# Fitting a minibinder to phosphoribosyl-AMP cyclohydrolase

How does a small helical protein hold on to a surface that mixes charges, aromatic rings and exposed backbone? Every polar group it covers gives up water and needs a replacement partner, while the nonpolar patches call for a close fit. That was the problem posed by a site on phosphoribosyl-AMP cyclohydrolase from Bifidobacterium longum.

The target: MTDTTYDNSTELDPRIAARLKRDAKGLVAAVIQQYDTREVLMVGYMNDEALRRTLTTGRVTFWSRSRQEYWRKGDTSGHVQYVKGVSLDCDGDALLVEVDQVGAACHTGKRSCFLEGGPLPVVEGHRPAEQ

The starting binder, 84 residues long: VDEKKLEEVREIMKEILKEMRIEEAKESIKNEVVRILGIPREFADMFLNERLEMAVIQAETEEELLEAMSKAVREAAIEYEKQQ

Co-folded model of the target and the binder:
Amino acid sequence: MTDTTYDNSTELDPRIAARLKRDAKGLVAAVIQQYDTREVLMVGYMNDEALRRTLTTGRVTFWSRSRQEYWRKGDTSGHVQYVKGVSLDCDGDALLVEVDQVGAACHTGKRSCFLEGGPLPVVEGHRPAEQ
Amino acid sequence: VDEKKLEEVREIMKEILKEMRIEEAKESIKNEVVRILGIPREFADMFLNERLEMAVIQAETEEELLEAMSKAVREAAIEYEKQQ
Repeated sequence: MTDTTYDNSTELDPRIAARLKRDAKGLVAAVIQQYDTREVLMVGYMNDEALRRTLTTGRVTFWSRSRQEYWRKGDTSGHVQYVKGVSLDCDGDALLVEVDQVGAACHTGKRSCFLEGGPLPVVEGHRPAEQ
Repeated sequence: VDEKKLEEVREIMKEILKEMRIEEAKESIKNEVVRILGIPREFADMFLNERLEMAVIQAETEEELLEAMSKAVREAAIEYEKQQ
């Protein structure tokens, strides 16, 4: 156990893996955000290996639930997501992935998938006025 | 848009997705779009690459994937006809 299996280059760092709260299929949601504007671009899913690749290659890799295959963002579209930072939320069940995105994240060429889905009607809340 | 051709492409996509890994499937799907719908390959690449990629990333099931890809192909056919 002191050979290549101790070299973290082939597996997700065990200290990170121990902090993940995965769903029933072994996945953690990843929120993708443009690193400078803070625009939320899309949500995808990662298993341990997708996260390992995202942490170590400079490019975002997702796990495709429908295909059960890895998918590196931009390999088909050219709309690459270059990794600038990755954070785990406080109970470990979601990732924030800060990226520099080339072009669009979503179906109709929009920067953000939330522009594609668009707003829902909401009753706005208001904080109490300061005294 | 030719609904019979769109349905033909959908059935072929269903078989492609069943038989191929996604790297090969996406190229085969675009080939069939070009062949059956008469859409130039450059247009298919420009219009479909992002839409197919996002379908693969976002769909939870094979059935959802087929629906998302079928929608993308229909939209490509509509947009191409507008340019004619």

All structures and outcomes here were computed, with each mutation judged from a predicted complex rather than a measurement. Each step altered the incumbent, the best binder up to that point.

## Histidine in place of Gln58, tyrosine in place of Glu62

The binder's Gln58, on helix 3, hydrogen-bonded through its backbone to target Arg65, while Glu62, on helix 4, formed a salt bridge with target Arg67. Histidine and tyrosine at these positions were predicted to be severely damaging, and the starting design stayed.

His58 kept the backbone bond and added one to the backbone of target Val43, but Tyr62 only grazed target Ser66. The lost charge pair may have mattered, though this step could not apportion the blame.

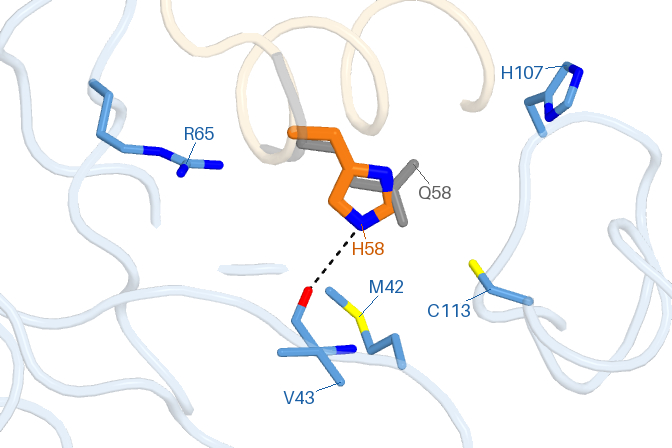
Histidine in place of Gln58, with the old side chain gray, the new one orange, and target Met42, Val43, Arg65, His107 and Cys113 blue. Throughout, dashed lines are the polar contacts of just the one model drawn; the text follows the consensus of the predictions, so the two can differ.

## Leucine in place of Met54

Met54, on binder helix 3, lay against target Met42, Ala105, Cys106 and His107. Leucine here was predicted to be neutral and was not adopted.

It settled against target Cys106 and Cys113, suggesting that this patch could accommodate more than one hydrophobic shape.

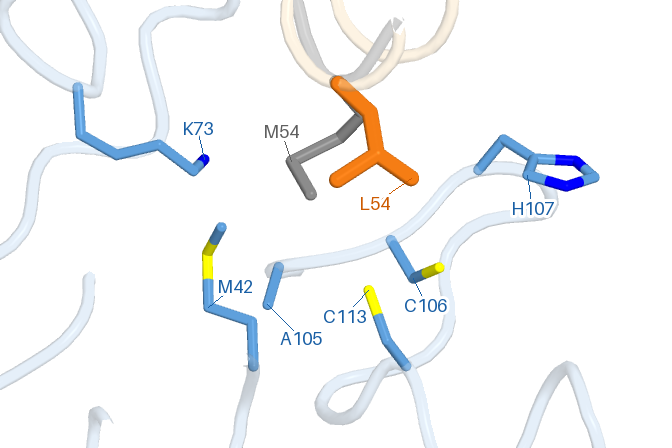
Leucine in place of Met54, among target Met42, Cys106, His107 and Cys113.

## Leucine in place of Glu62

This step put leucine in place of Glu62, the binder's salt-bridge partner for target Arg67. Predicted affinity was lower, so glutamate remained.

Leu62 made only glancing contact with target Ser66 and Arg67. A nonpolar side chain probably offered this polar loop little in exchange for the acid.

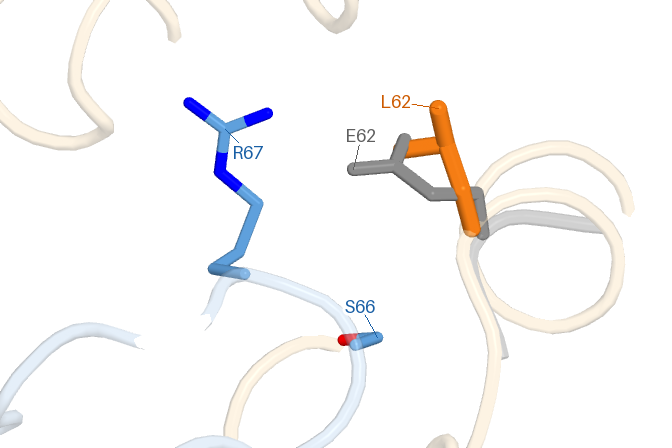
Leucine in place of Glu62, beside target Ser66 and Arg67.

## Glutamate in place of Ala59

In the loop after helix 3, binder Ala59 shared a main-chain hydrogen bond with target Ser66. Glutamate was predicted to be deleterious and was set aside.

Backbone bonding to target Ser66 survived, so the local contacts did not explain the loss. Helix 3 did give up contacts with target Asp75, Ser77 and Ala105, perhaps reflecting a small shift.

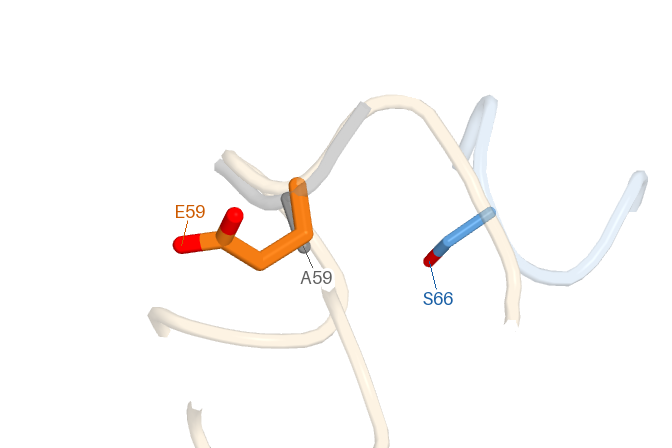
Glutamate in place of Ala59, next to target Ser66.

## Tyrosine in place of Arg51

Binder Arg51, on helix 3, rested on target His107 and hydrogen-bonded to its backbone. With tyrosine there, predicted affinity hardly moved, and the incumbent stood.

Tyr51 also leaned on that histidine and hydrogen-bonded to it, so a positive charge seemed dispensable.

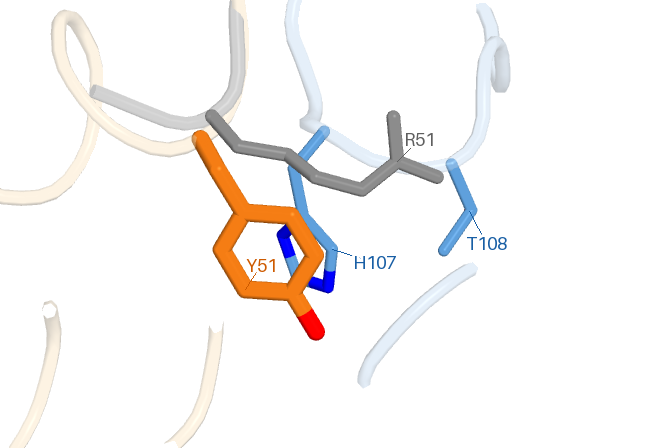
Tyrosine in place of Arg51, with target His107 and Thr108.

## Alanine in place of Ile57, serine in place of Ala59

Ile57, on binder helix 3, nestled against target Phe62, Trp71 and Lys73, and Ala59 held the backbone of target Ser66. Alanine and serine, respectively, were predicted to be tolerated together, but neither was kept.

Ala57 reached only target Trp71, while Ser59 preserved the backbone pairing. Either the isoleucine's bulk was not essential or the serine offset its loss.

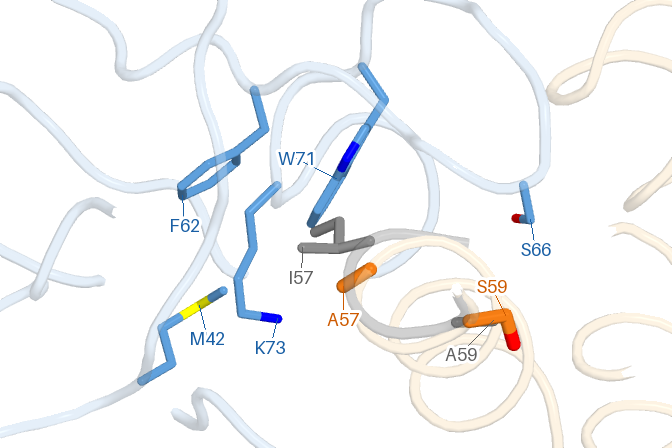
Alanine in place of Ile57 and serine in place of Ala59, with target Phe62, Ser66, Trp71 and Lys73.

## Lysine in place of Arg21, serine in place of Ala59

Arg21, in the binder loop after helix 1, brushed target Arg67 and Glu69. It became lysine, while Ala59, backbone partner of target Ser66, became serine. The pair was predicted to be neutral, leaving the incumbent unchanged.

Lys21 touched the same residues just as lightly, and Ser59 held the main-chain bond. Both mutations apparently conserved the chemistry that counted.

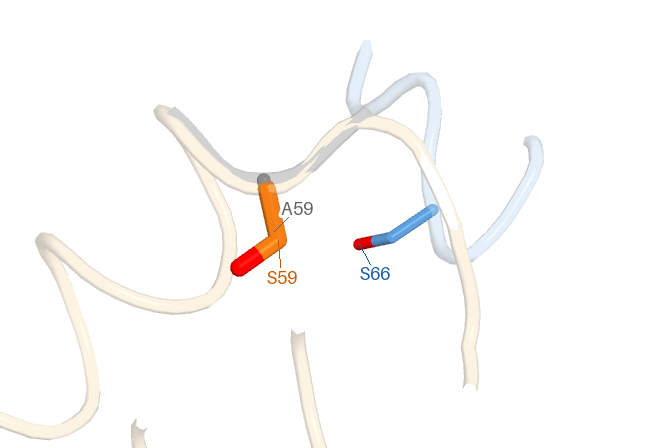
Serine in place of Ala59, beside target Ser66.

## Threonine in place of Arg51

Next came threonine in place of Arg51, the binder residue lying on target His107 and bonded to its backbone. The mutation was predicted to be tolerated, without displacing the incumbent.

Thr51 retained the packing and dropped the hydrogen bond. Taken with tyrosine, this suggested an undemanding position.

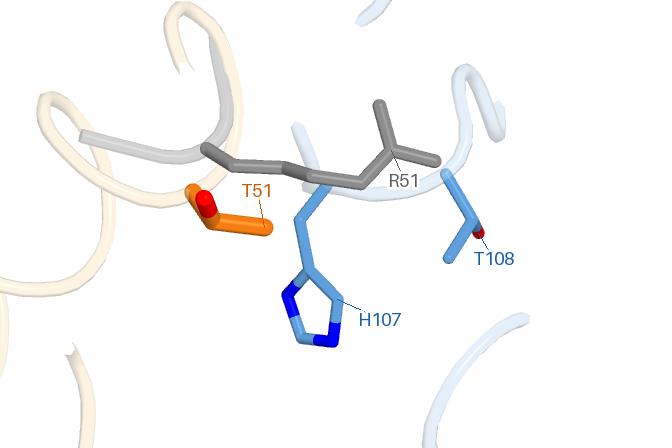
Threonine in place of Arg51, near target His107 and Thr108.

## Arginine in place of Ile22, phenylalanine in place of Glu62

Binder loop residue Ile22 sat against target Arg67, Glu69 and Trp71, its backbone bonded to that glutamate. It became arginine, while Glu62, paired with target Arg67, became phenylalanine. Predicted affinity was far lower, and both were dropped.

The binder could not be placed reliably on the target, so contacts offered no explanation and neither mutation could be singled out.

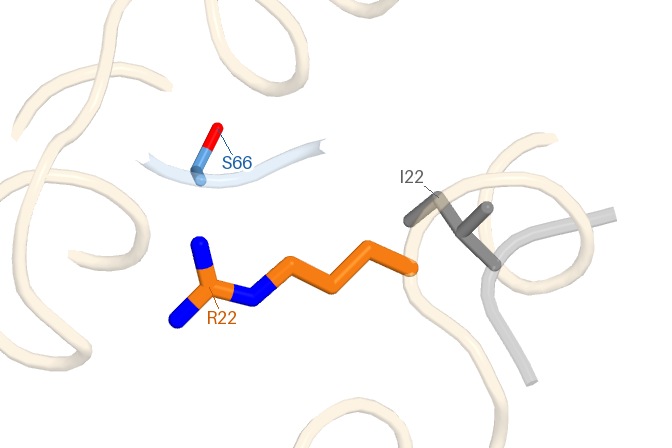
Arginine in place of Ile22, with the old binder superimposed on the new pose and target Ser66 drawn.

## Serine in place of Met54

Binder Met54 covered the patch around target Met42 and Cys106. Exchanging it for serine was predicted to be damaging, so methionine stayed.

Ser54 touched target His107 and hydrogen-bonded to its backbone, but left the rest of the patch. Since leucine had been tolerated, hydrophobic bulk was the likely requirement.

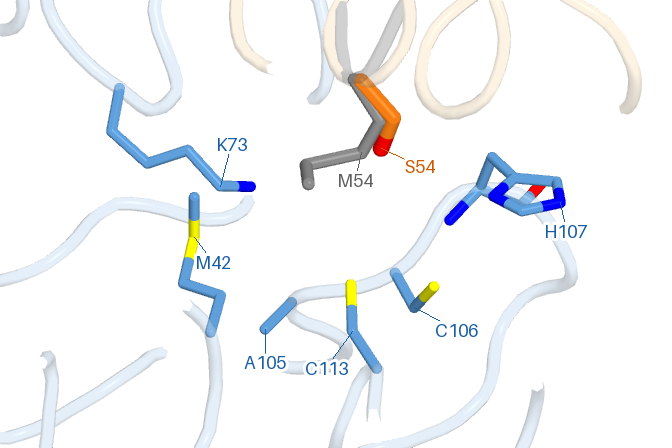
Serine in place of Met54, among target Met42, Ala105, Cys106 and His107.

## Asparagine in place of Arg21

Binder Arg21 had only slight contact with target Arg67 and Glu69. Asparagine lowered predicted affinity and was not retained.

Asn21 was similarly peripheral, but neighbouring Ile22 lost its backbone bond to target Glu69. Given the tolerance for lysine, a long, positive side chain may have helped hold the loop near that acid.

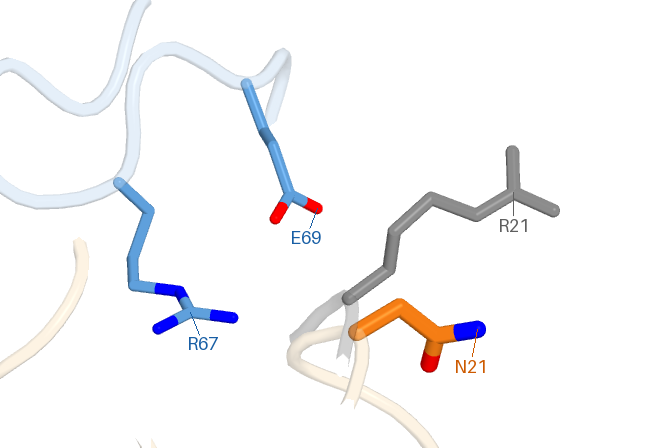
Asparagine in place of Arg21, with target Arg67 and Glu69.

## Lysine in place of Glu19, leucine in place of Lys26

Glu19, on binder helix 1, had no consistent target partner. Lys26, on helix 2, lay against target Trp71 and Thr76 and hydrogen-bonded to the latter. Lysine at 19 with leucine at 26 was predicted to be advantageous, and this design became the incumbent.

Lys19 found no steady partner either, while Leu26 kept the packing without the hydrogen bond. Leucine may have covered the tryptophan without the cost of partly burying a charge, although the charge reversal at 19 could also have contributed.

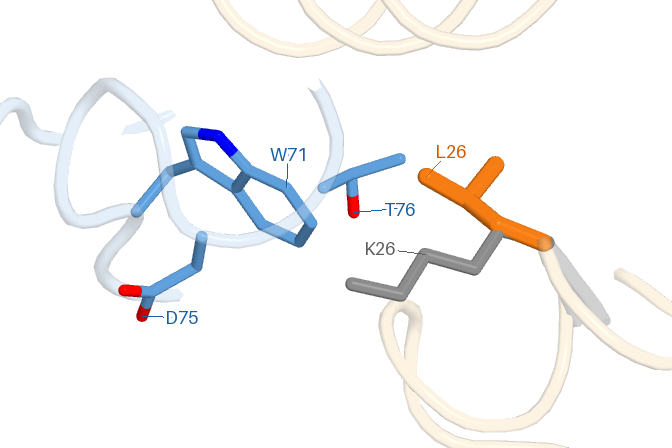
Leucine in place of Lys26, beside target Trp71, Asp75 and Thr76.

## Glutamine in place of Met20, serine in place of Glu50

Binder loop residue Met20 bonded through its backbone to target Arg67. Glu50, on helix 3, formed a salt bridge with target Lys73 and hydrogen bonds with target Ser77, His79 and the Cys106 backbone. Glutamine and serine, respectively, were predicted to be slightly beneficial together, and both were carried forward.

Gln20 kept the backbone bond, whereas Ser50 simply rested on target His107. The glutamate's network may barely have repaid the cost of shedding water, but the two mutations were never separated.

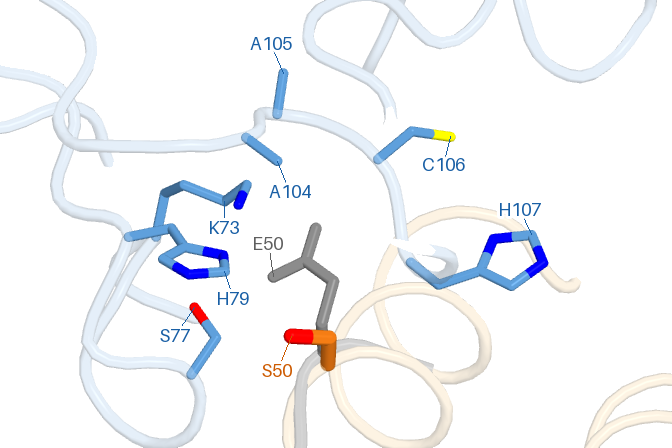
Serine in place of Glu50, with target Lys73, Ser77, His79, Cys106 and His107.

## Tryptophan in place of Ile22, aspartate in place of Glu60

In the binder's loops, Ile22 contacted target Arg67, Glu69 and Trp71, and Glu60 lay along target Arg65. Introducing tryptophan at 22 and aspartate at 60 was predicted to be deleterious, so the incumbent held.

Trp22 met target Trp71 and hydrogen-bonded to target Thr76, but lost the backbone bond to target Glu69. Asp60 formed salt bridges with target Lys25 and Arg65. Binder Leu26 came away from the target tryptophan, hinting at crowding by the new ring, though either mutation could have been responsible.

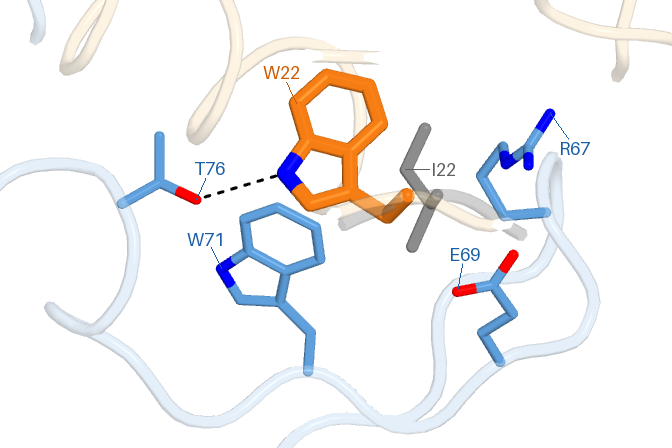
Tryptophan in place of Ile22, among target Arg67, Glu69, Trp71 and Thr76.

## Lysine in place of Arg21

In this incumbent, Arg21 lay against target Glu69. Lysine on its own left predicted affinity about level, and arginine stayed.

Lys21 skimmed target Arg67 and Glu69, again consistent with a long, positive side chain sufficing. Binder Glu62 lost its salt bridge to target Arg67 at no evident cost.

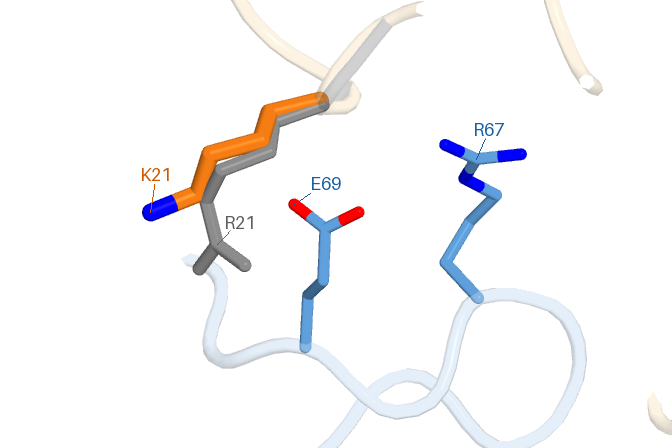
Lysine in place of Arg21, near target Arg67 and Glu69.

## Arginine in place of Ile22

Binder Ile22, still against target Arg67, Glu69 and Trp71, now became arginine with no accompanying mutation. Predicted affinity was slightly higher, making this the incumbent.

Arg22 gave up that packing, kept the backbone bond to target Glu69 and hydrogen-bonded to the backbone of target Tyr70. A long hydrogen-bond donor plausibly suited this strand. That cast suspicion on phenylalanine at binder position 62 in the earlier pairing, although the surrounding sequence had since changed.

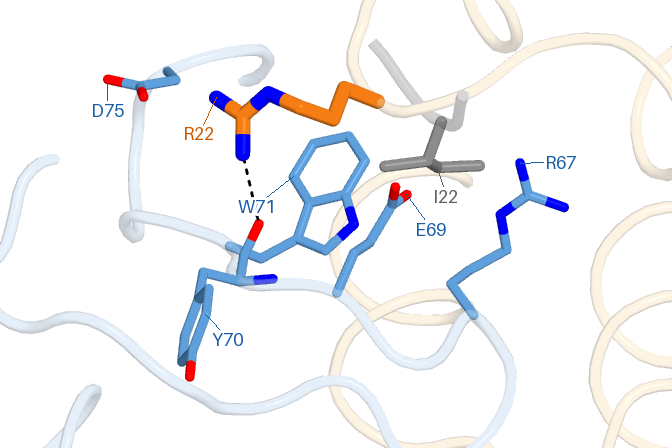
Arginine in place of Ile22, with target Arg67, Glu69, Tyr70 and Trp71.

## Histidine in place of Arg21, aspartate in place of Arg22

Binder Arg21 now formed a salt bridge with target Glu69 and bonded to the backbone of target Arg67, while Arg22 engaged target Glu69 and Tyr70. Histidine and aspartate in their places were predicted to be damaging, and both arginines were retained.

His21 scarcely reached the target. Asp22 kept its backbone bond, but lost target Tyr70 and brought a negative charge close to target Glu69. Trading attraction for repulsion was a likely cause, with each mutation's share unknown.

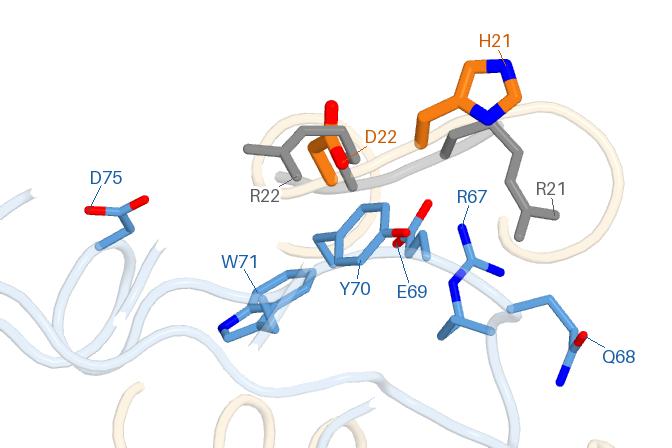
Histidine in place of Arg21 and aspartate in place of Arg22, with target Arg67, Glu69, Tyr70 and Trp71.

## The resulting binder and the site's preferences

The best design overall: VDEKKLEEVREIMKEILKKQRREEALESIKNEVVRILGIPREFADMFLNSRLEMAVIQAETEEELLEAMSKAVREAAIEYEKQQ

It carried lysine in place of Glu19, glutamine in place of Met20, arginine in place of Ile22, leucine in place of Lys26 and serine in place of Glu50. Its interface was modelled with confidence, and its predicted affinity was far higher than the starting design's.

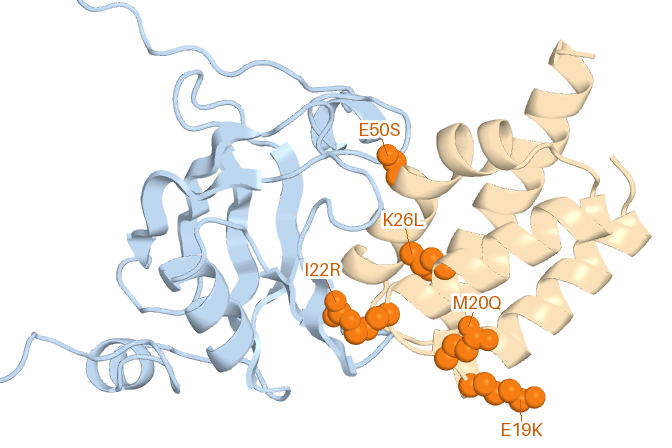
The whole final complex, with the target pale blue, the binder pale orange and side chains that differ from the start as orange spheres.

In the predictions, binder helix 3 carried much of the interface. Its Glu53, never varied, paired with target Lys73 and hydrogen-bonded to the target backbone from Gly74 to Ser77. The binder's main chain at 56, 58 and 59 held target Ser64, Arg65 and Ser66, and at 17 and 20 it held target Arg67.

Around that framework, the predictions favored hydrophobic bulk at binder position 54 and long, positive side chains at 21 and 22, near target Glu69. They also favored leucine at 26, against target Trp71, and a small serine at 50, each only as part of a pair. Position 51 accepted varied side chains, and 57 tolerated alanine alongside serine at 59.

They disfavored serine at 54, asparagine at 21, glutamate at 59 and, in paired mutations, tryptophan or aspartate at 22. At 62 they preferred glutamate to every nonpolar or aromatic replacement tried, even though its salt bridge was absent from the final model.